User: How can a nanobody grip a site that mixes greasy and acidic helix side chains with a strand's exposed backbone? The target is the Staphylococcus competence protein ComK.

Target: MLLPLFIHNANYYFHQATNAFDVEYELFAISLHQNKVFQHATFEVKTPQKILIKKNHELLWLKYQSHKIILEYPHKGNIILLNDVQSASFTIVNHQFIKIHLQSGGVMNTYEKNLYLSQ

Starting nanobody: QVQLVESGGGLVQAGGSLRLSCAASGSIVSVQAMGWYRQAPGKQRELVAAISSDGITKYADSVKGRFTISRGNAKNTVYLQMNSLSVEDTAVYYCAARVLISGPGPGQYEKRLYWGQGTQVTVSS

Co-folded model of the target and the binder:
């Protein structure tokens, strides 16, 4: 049950209703279930900004770089999953989920989201 | 280079039904998710319903049980069936799509959000 495990962060509710990042994030989260690279894969957090994904005999990277969330296929290319991300960090929660903490916006208006990916 | 076209809005009496449609076209590698947002006068735009290419759905609490989002047989098309409409459902309804396109660099792709122009739904009492 992947969808029931997504936690929407209530502390952004005032800003979520009015900004483009909230809309982008909602559709990004919905679309994440179609991303087969996360299904039946193992995750290893290498740094707070970089996750190694192991699936079969392939290695991929999910990383925060240059204000973007990027899925990188070594020697093949990459996909920019999100733009305009002010900061991001990856942590393991309950030995079971990868929490992706995202911040967007400027100094005066910061929007934060938490996304959970099941191992 | 990507366009979303909505249709199906209009005037309906409370308790009635409407069906909205949206089709995405242009230079698209794939559609990742599509959804419907609405904005009433003086209010902020809010999610109504969304669906991923795998059929995973999300609904606003205010429309659960009354509205159904579905994908059409036509490529990159979604529908919103709206039943048991009330005056509070009056708004401009916007289609949105998260779409995979070619990125700026070689071997790079990008997921981008696109919007339709909106279609008016008016529910009279």
């Amino acid at each position: 049950m992947l969808l029931p495990l997504f936690i929407h962060n209530a502390n952004y509710y005032f800003h979520q209703a009015t900004n483009a990042f909230d809309v982008e994030y909602e559709l990004f989260a919905i679309s994440l279930h179609q991303n087969k690279v996360f299904q039946h894969a193992t995750f290893e957090v290498k740094t707070p900004q970089k996750i190694l994904i192991k699936k079969n005999h392939e290695l991929l990277w999910l990383k925060y770089q240059s204000h973007k969330i990027i899925l990188e296929y070594p020697h093949k290319g990459n996909i920019i999953l999100l733009n305009d991300v002010q900061s991001a960090s990856f942590t393991i929660v309950n030995h079971q989920f990868i929490k992706i903490h995202l911040q967007s916006g400027g100094v005066m208006n910061t929007y934060e989201k938490n996304l959970y990916l099941s191992q | 280079q990507v366009q979303l076209v909505e249709s199906g809005g209009g005037l309906v009496q409370a308790g009635g039904s409407l069906r909205l449609s949206c089709a995405a076209s242009g230079s698209i590698v794939s559609v990742q998710a599509m959804g419907w947002y609405r904005q009433a006068p003086g209010k902020q735009r809010e999610l109504v319903a969304a669906i991923s290419s795998d059929g995973i759905t999300k609904y606003a609490d205010s429309v659960k049980g009354r509205f159904t989002i579905s994908r059409g047989n036509a490529k990159n098309t979604v529908y919103l069936q709206m039943n048991s409409l009330s005056v509070e459902d009056t708004a401009v309804y916007y289609c949105a799509a998260r779409v995979l396109i070619s990125g700026p660099g070689p071997g790079q792709y990008e997921k981008r959000l696109y919007w339709g122009q909106g279609t008016q739904v008016t529910v009279s009492s």

Reply: It has to cover nonpolar surface while giving polar groups partners in place of water. All structures and binding effects here are computed, not measured. Numbering is sequential along each chain, and each variant is compared with the parent, the best design so far.

User: What comes of p.Ser52Phe and p.Ile56Leu in CDR2, with p.Arg98Lys and p.Arg112Phe in CDR3?

Reply: They are expected to reduce affinity. The parent's Arg98 forms a salt bridge with target Glu24, lies against Leu27 and Phe28, and hydrogen-bonds to the Leu81 backbone. Lysine may not reproduce that network, but the variant has no reliable pose to show the cause.

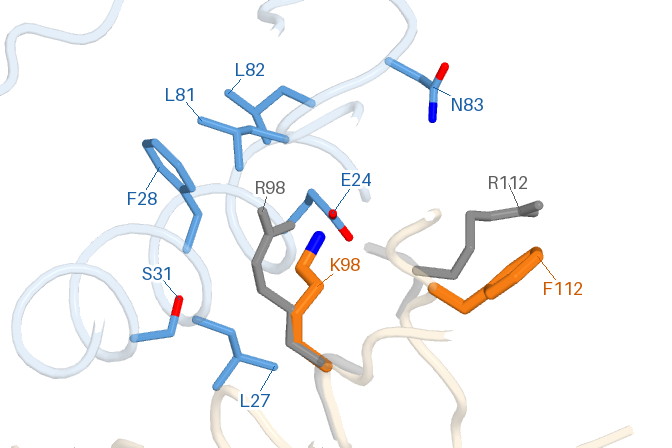
Binder replacements p.Arg98Lys and p.Arg112Phe are overlaid on the parent's pose near target Glu24 and Asn83, with old side chains gray, new ones orange and target residues blue. These views use one predicted model apiece and draw its polar contacts as dashes; the discussion ignores those that don't recur across predictions.

User: And p.Ala50Glu, p.Ile56Leu, p.Arg98Ser and p.Tyr109Met?

Reply: Affinity is expected to fall, and the pose is uncertain. Serine probably cannot span Arg98's contacts, while binder Glu50 could bring charge near the target's nonpolar Leu27 and Ile30.

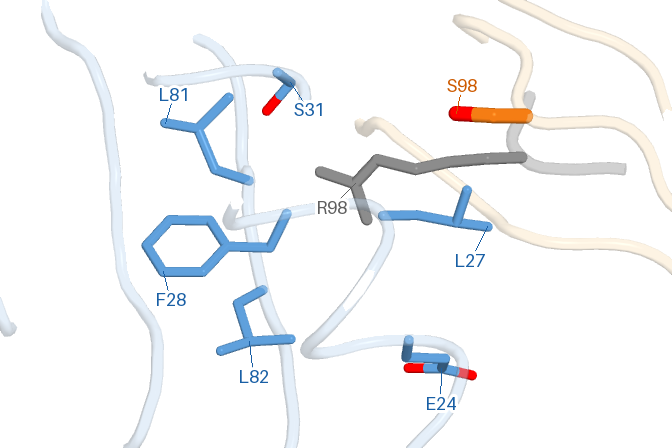
Binder p.Arg98Ser is shown with target Glu24, Leu27 and Phe28.

User: What about p.Ala33Tyr in CDR1 and p.Leu113Asn in CDR3?

Reply: Predicted affinity is about level, so the parent stays. Binder Tyr33 keeps target Ser31 and reaches Ile30. Binder Asn113 gives up target Val23 and hydrogen-bonds to Glu24, which loses its salt bridge. Gains and losses may cancel.

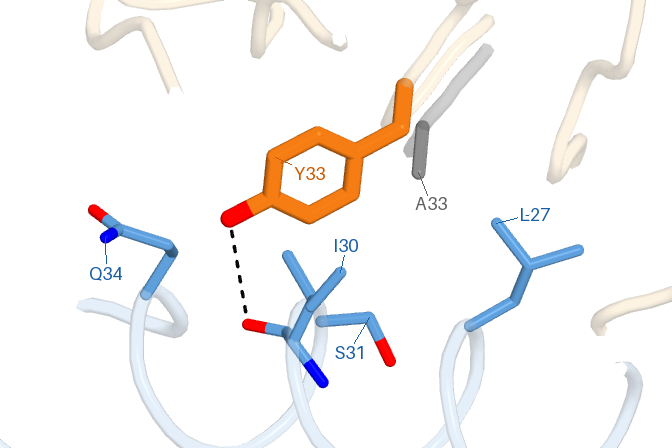
Binder p.Ala33Tyr appears beside target Ile30 and Ser31.

User: How do p.Gln32Tyr, p.Arg98His, p.Pro106Gly and p.Lys111Phe fare?

Reply: This set is expected to reduce affinity. In the parent, Gln32 contacts target Gln34 and Arg98 links helix to strand. Either could be disturbed, but no dependable pose emerges.

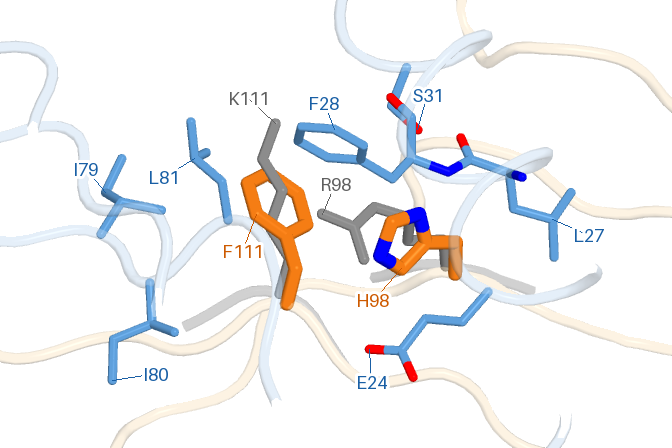
Binder p.Arg98His and p.Lys111Phe are drawn with target Glu24, Ile79 and Leu81.

User: What does p.Lys111Phe do alone?

Reply: It is expected to enhance affinity greatly, and this variant becomes the parent. Like lysine, binder Phe111 rests on target Ile79 and Leu81 and pairs its backbone with Ile80. An uncharged ring plausibly suits that greasy patch better. Elsewhere, binder Gln32 gains a hydrogen bond to target Ser31, while binder Gln108 and Glu110 lose theirs.

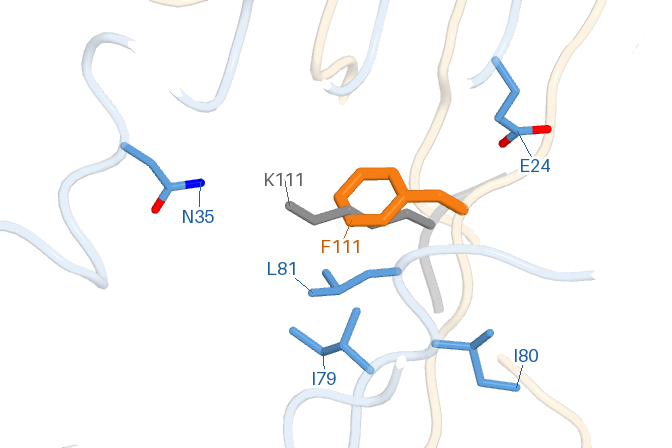
Binder p.Lys111Phe is shown against target Ile79, Ile80 and Leu81.

User: What follows from p.Val31Ile, p.Gly103Leu, p.Gln108Ser and p.Phe111Asn?

Reply: Little change in affinity is expected, and none is kept. Binder Asn111 retains the backbone bond but loses the packing, while Leu103 grazes target Ile80. Perhaps removing lysine's charge matters as much as adding a ring, or the other replacements compensate.

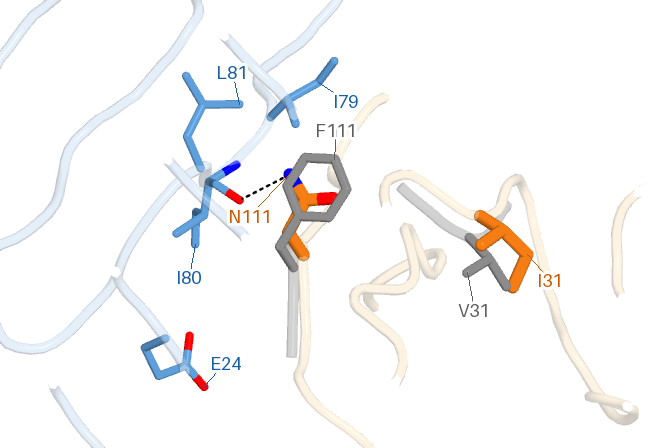
Binder p.Phe111Asn and p.Val31Ile appear with target Ile79, Ile80 and Leu81.

User: And p.Ile56Ser by itself?

Reply: Expected affinity holds steady, so the parent stands. Isoleucine's contacts with target Ile30 and His33 give way to a serine hydrogen bond with Gln34, apparently an even trade.

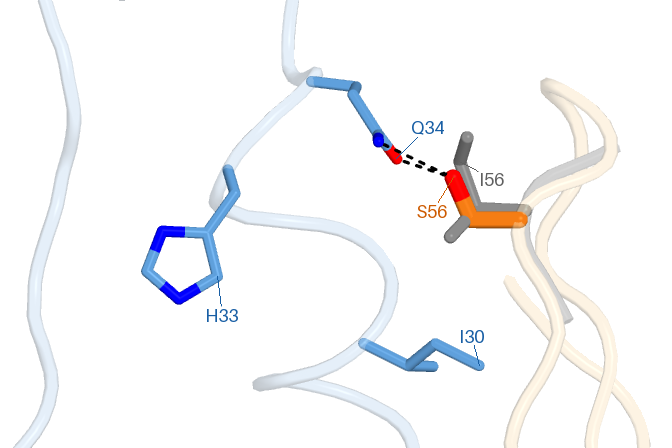
Binder p.Ile56Ser is drawn near target Ile30, His33 and Gln34.

User: What of p.Gln32Phe, p.Ile51Leu, p.Gly107Ala and p.Leu113Asp?

Reply: A large reduction in affinity is expected, with no trustworthy pose. The parent's Leu113 covers target Val23 and Glu24, so aspartate could face repulsion there. Phenylalanine also cannot supply Gln32's side-chain hydrogen bonding.

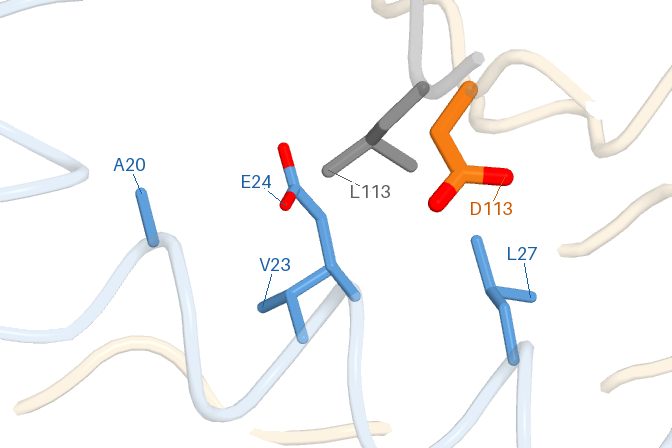
Binder p.Leu113Asp is shown beside target Val23 and Glu24.

User: How about p.Ala33Phe with p.Leu113Arg?

Reply: The pair is expected to reduce affinity sharply. Binder Arg113 gains a salt bridge to target Glu24 but leaves Val23, and binder Phe33 reaches target Ile30. The pose shifts, and binder Arg98 loses target Phe28. The added bulk may unseat the interface.

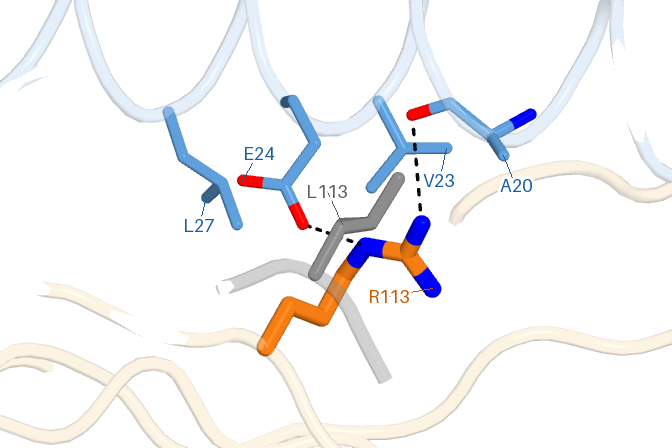
Binder p.Leu113Arg appears with target Ala20, Val23 and Glu24.

User: What happens with p.Lys58Ala in CDR2 and p.Gly103Leu in CDR3?

Reply: They are expected to enhance affinity, and both carry forward. Binder position 58 only skims target Ile30 before and after, and Leu103 adds a glancing touch on target Ile80. These contacts explain little, though the effect could be indirect: binder Gln108 regains its hydrogen bond to target Asn78, and binder Tyr109 settles against target Ile79.

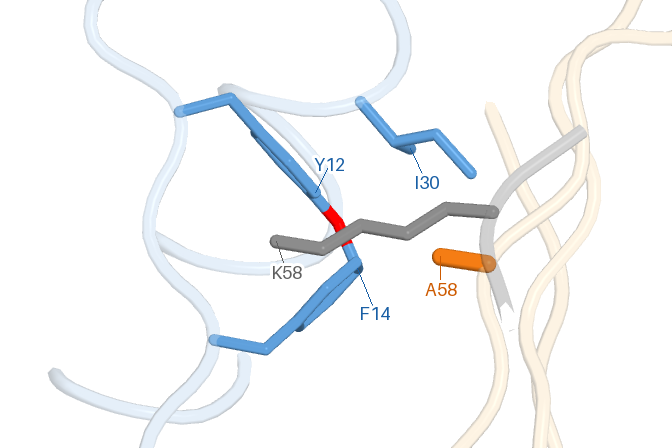
Binder p.Lys58Ala is drawn with target Tyr12, Phe14 and Ile30.

User: And p.Val29Ile, p.Asp54Glu, p.Ile56Ser and p.Ser102Pro?

Reply: Enhanced affinity is expected, making this the parent. The longer binder Glu54 contacts target Asn35 instead of Gln34. Binder Ser56 stays against target Ile30 and His33 and adds a hydrogen bond to the His33 backbone. Binder positions 29 and 102 make no lasting contact either way, although proline might stiffen CDR3. No single replacement can take the credit.

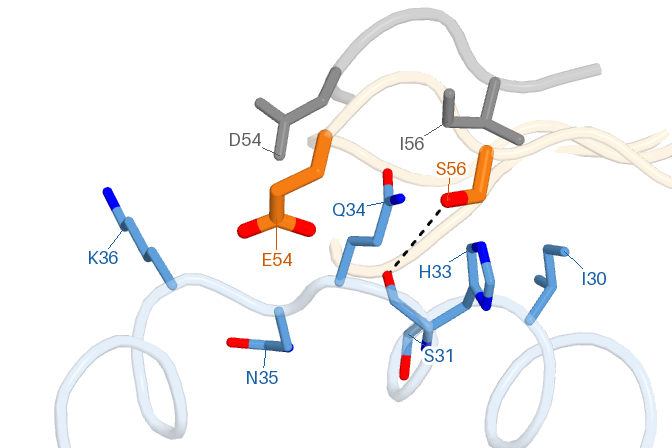
Binder p.Ile56Ser and p.Asp54Glu are shown along target His33, Gln34 and Asn35.

User: What do p.Ala58Val, p.Arg98Tyr, p.Leu103Pro and p.Glu110Asp give?

Reply: They are expected to reduce affinity greatly, and the variant cannot be placed reliably. Tyrosine lacks the charge to pair with target Glu24, the shorter binder Asp110 may miss target Asn83, and proline could distort CDR3.

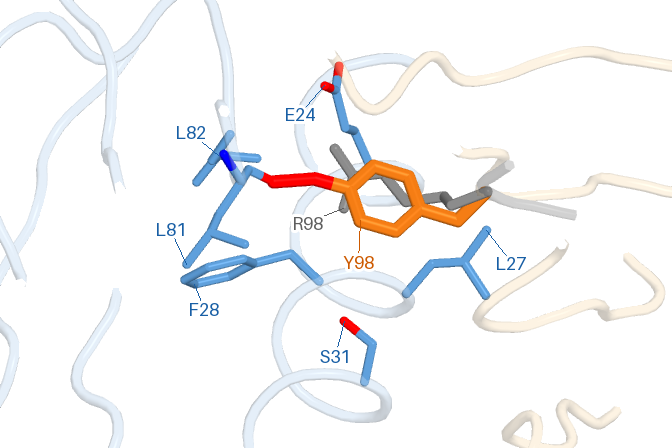
Binder p.Arg98Tyr appears among target Glu24, Leu27 and Leu81.

User: What about p.Glu54Asp, p.Ser56Arg, p.Arg98Tyr and p.Phe111Leu?

Reply: Predicted affinity drops steeply. Binder Tyr98 lies on the helix and still bonds to the target's Leu81 backbone, but forms no salt bridge. Binder Leu111 loses target Ile79, and binder Arg56 loses target Ile30. Any of these losses could contribute.

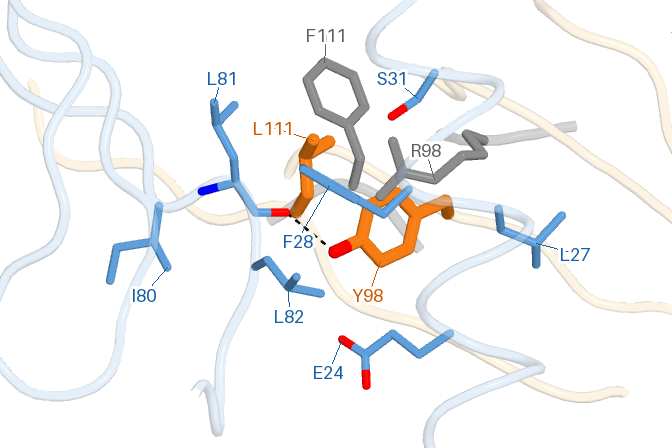
Binder p.Arg98Tyr and p.Phe111Leu are drawn with target Glu24, Phe28 and Leu81.

User: How do p.Ala33Val, p.Ser56Gly, p.Gly107Arg and p.Tyr109Arg compare?

Reply: They are expected to reduce affinity. Both arginines preserve the strand pairing and add bonds to the target backbone at His75 and Lys76, while binder Val33 keeps target Leu27. However, binder Gly56 loses serine's hold on target Ile30 and His33. That loss, or positive charge near target Lys76, may outweigh the gains.

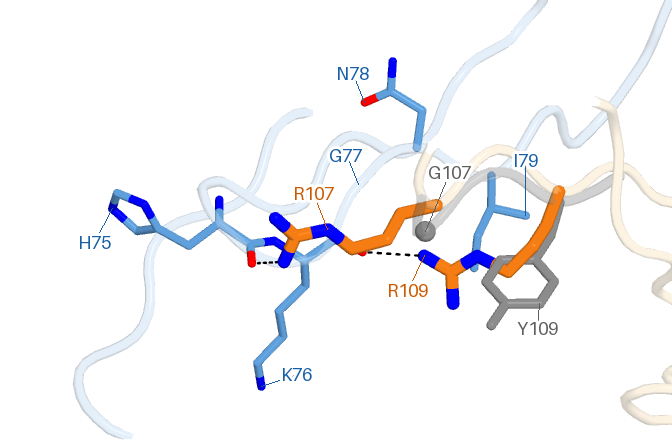
Binder p.Tyr109Arg and p.Gly107Arg are shown along target His75, Lys76 and Asn78.

User: And p.Ala58Lys?

Reply: Affinity is expected to be essentially unchanged, so Ala58 stays. Either side chain merely brushes target Ile30. This suggests that Leu103 drives the gain it shares with Ala58, though the surrounding sequence now differs.

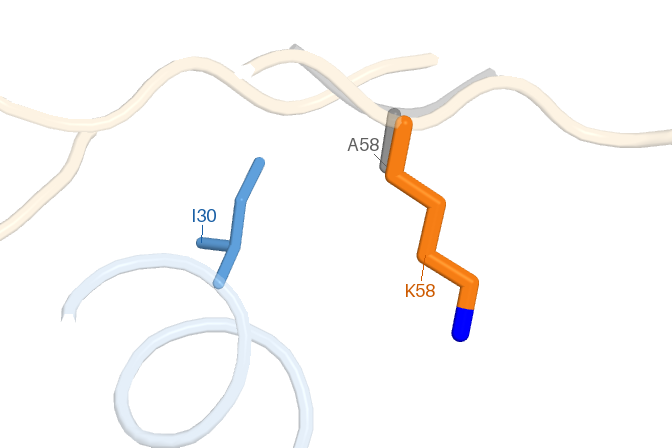
Binder p.Ala58Lys appears beside target Ile30.

User: Which design is best overall?

Reply: It carries p.Val29Ile, p.Asp54Glu, p.Ile56Ser, p.Lys58Ala, p.Ser102Pro, p.Gly103Leu and p.Lys111Phe. Its interface is modelled with confidence, and its predicted affinity is far above the starting design's.

Final nanobody: QVQLVESGGGLVQAGGSLRLSCAASGSIISVQAMGWYRQAPGKQRELVAAISSEGSTAYADSVKGRFTISRGNAKNTVYLQMNSLSVEDTAVYYCAARVLIPLPGPGQYEFRLYWGQGTQVTVSS

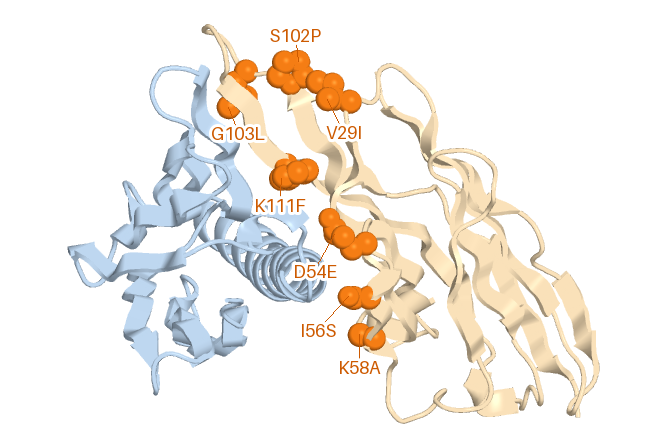
The whole final complex shows the target in pale blue and the binder in pale orange, with changed side chains as orange spheres.

User: What does this target want from a binder?

Reply: The predictions favor a CDR3 whose backbone at 107, 109 and 111 pairs with target Asn78 and Ile80. Position 111 does well uncharged, with phenylalanine over target Ile79 and Leu81 the best-supported choice. Arginine appears preferred at 98: every variant replacing it fares worse, though none isolates it, and its salt bridge can lapse without a net penalty.

Along the helix, the favored binder covers target Val23 with nonpolar Leu113 and framework Tyr37 and Trp115. It keeps a small Ala33 against target Leu27 and offers polar Gln32, Glu54 and Ser56 to the stretch from target Ser31 to Asn35. On the evidence of combined replacements, the predictions discourage giving up Arg98, placing either charge at 113, or stripping the side chain from 56 while adding arginines along the strand.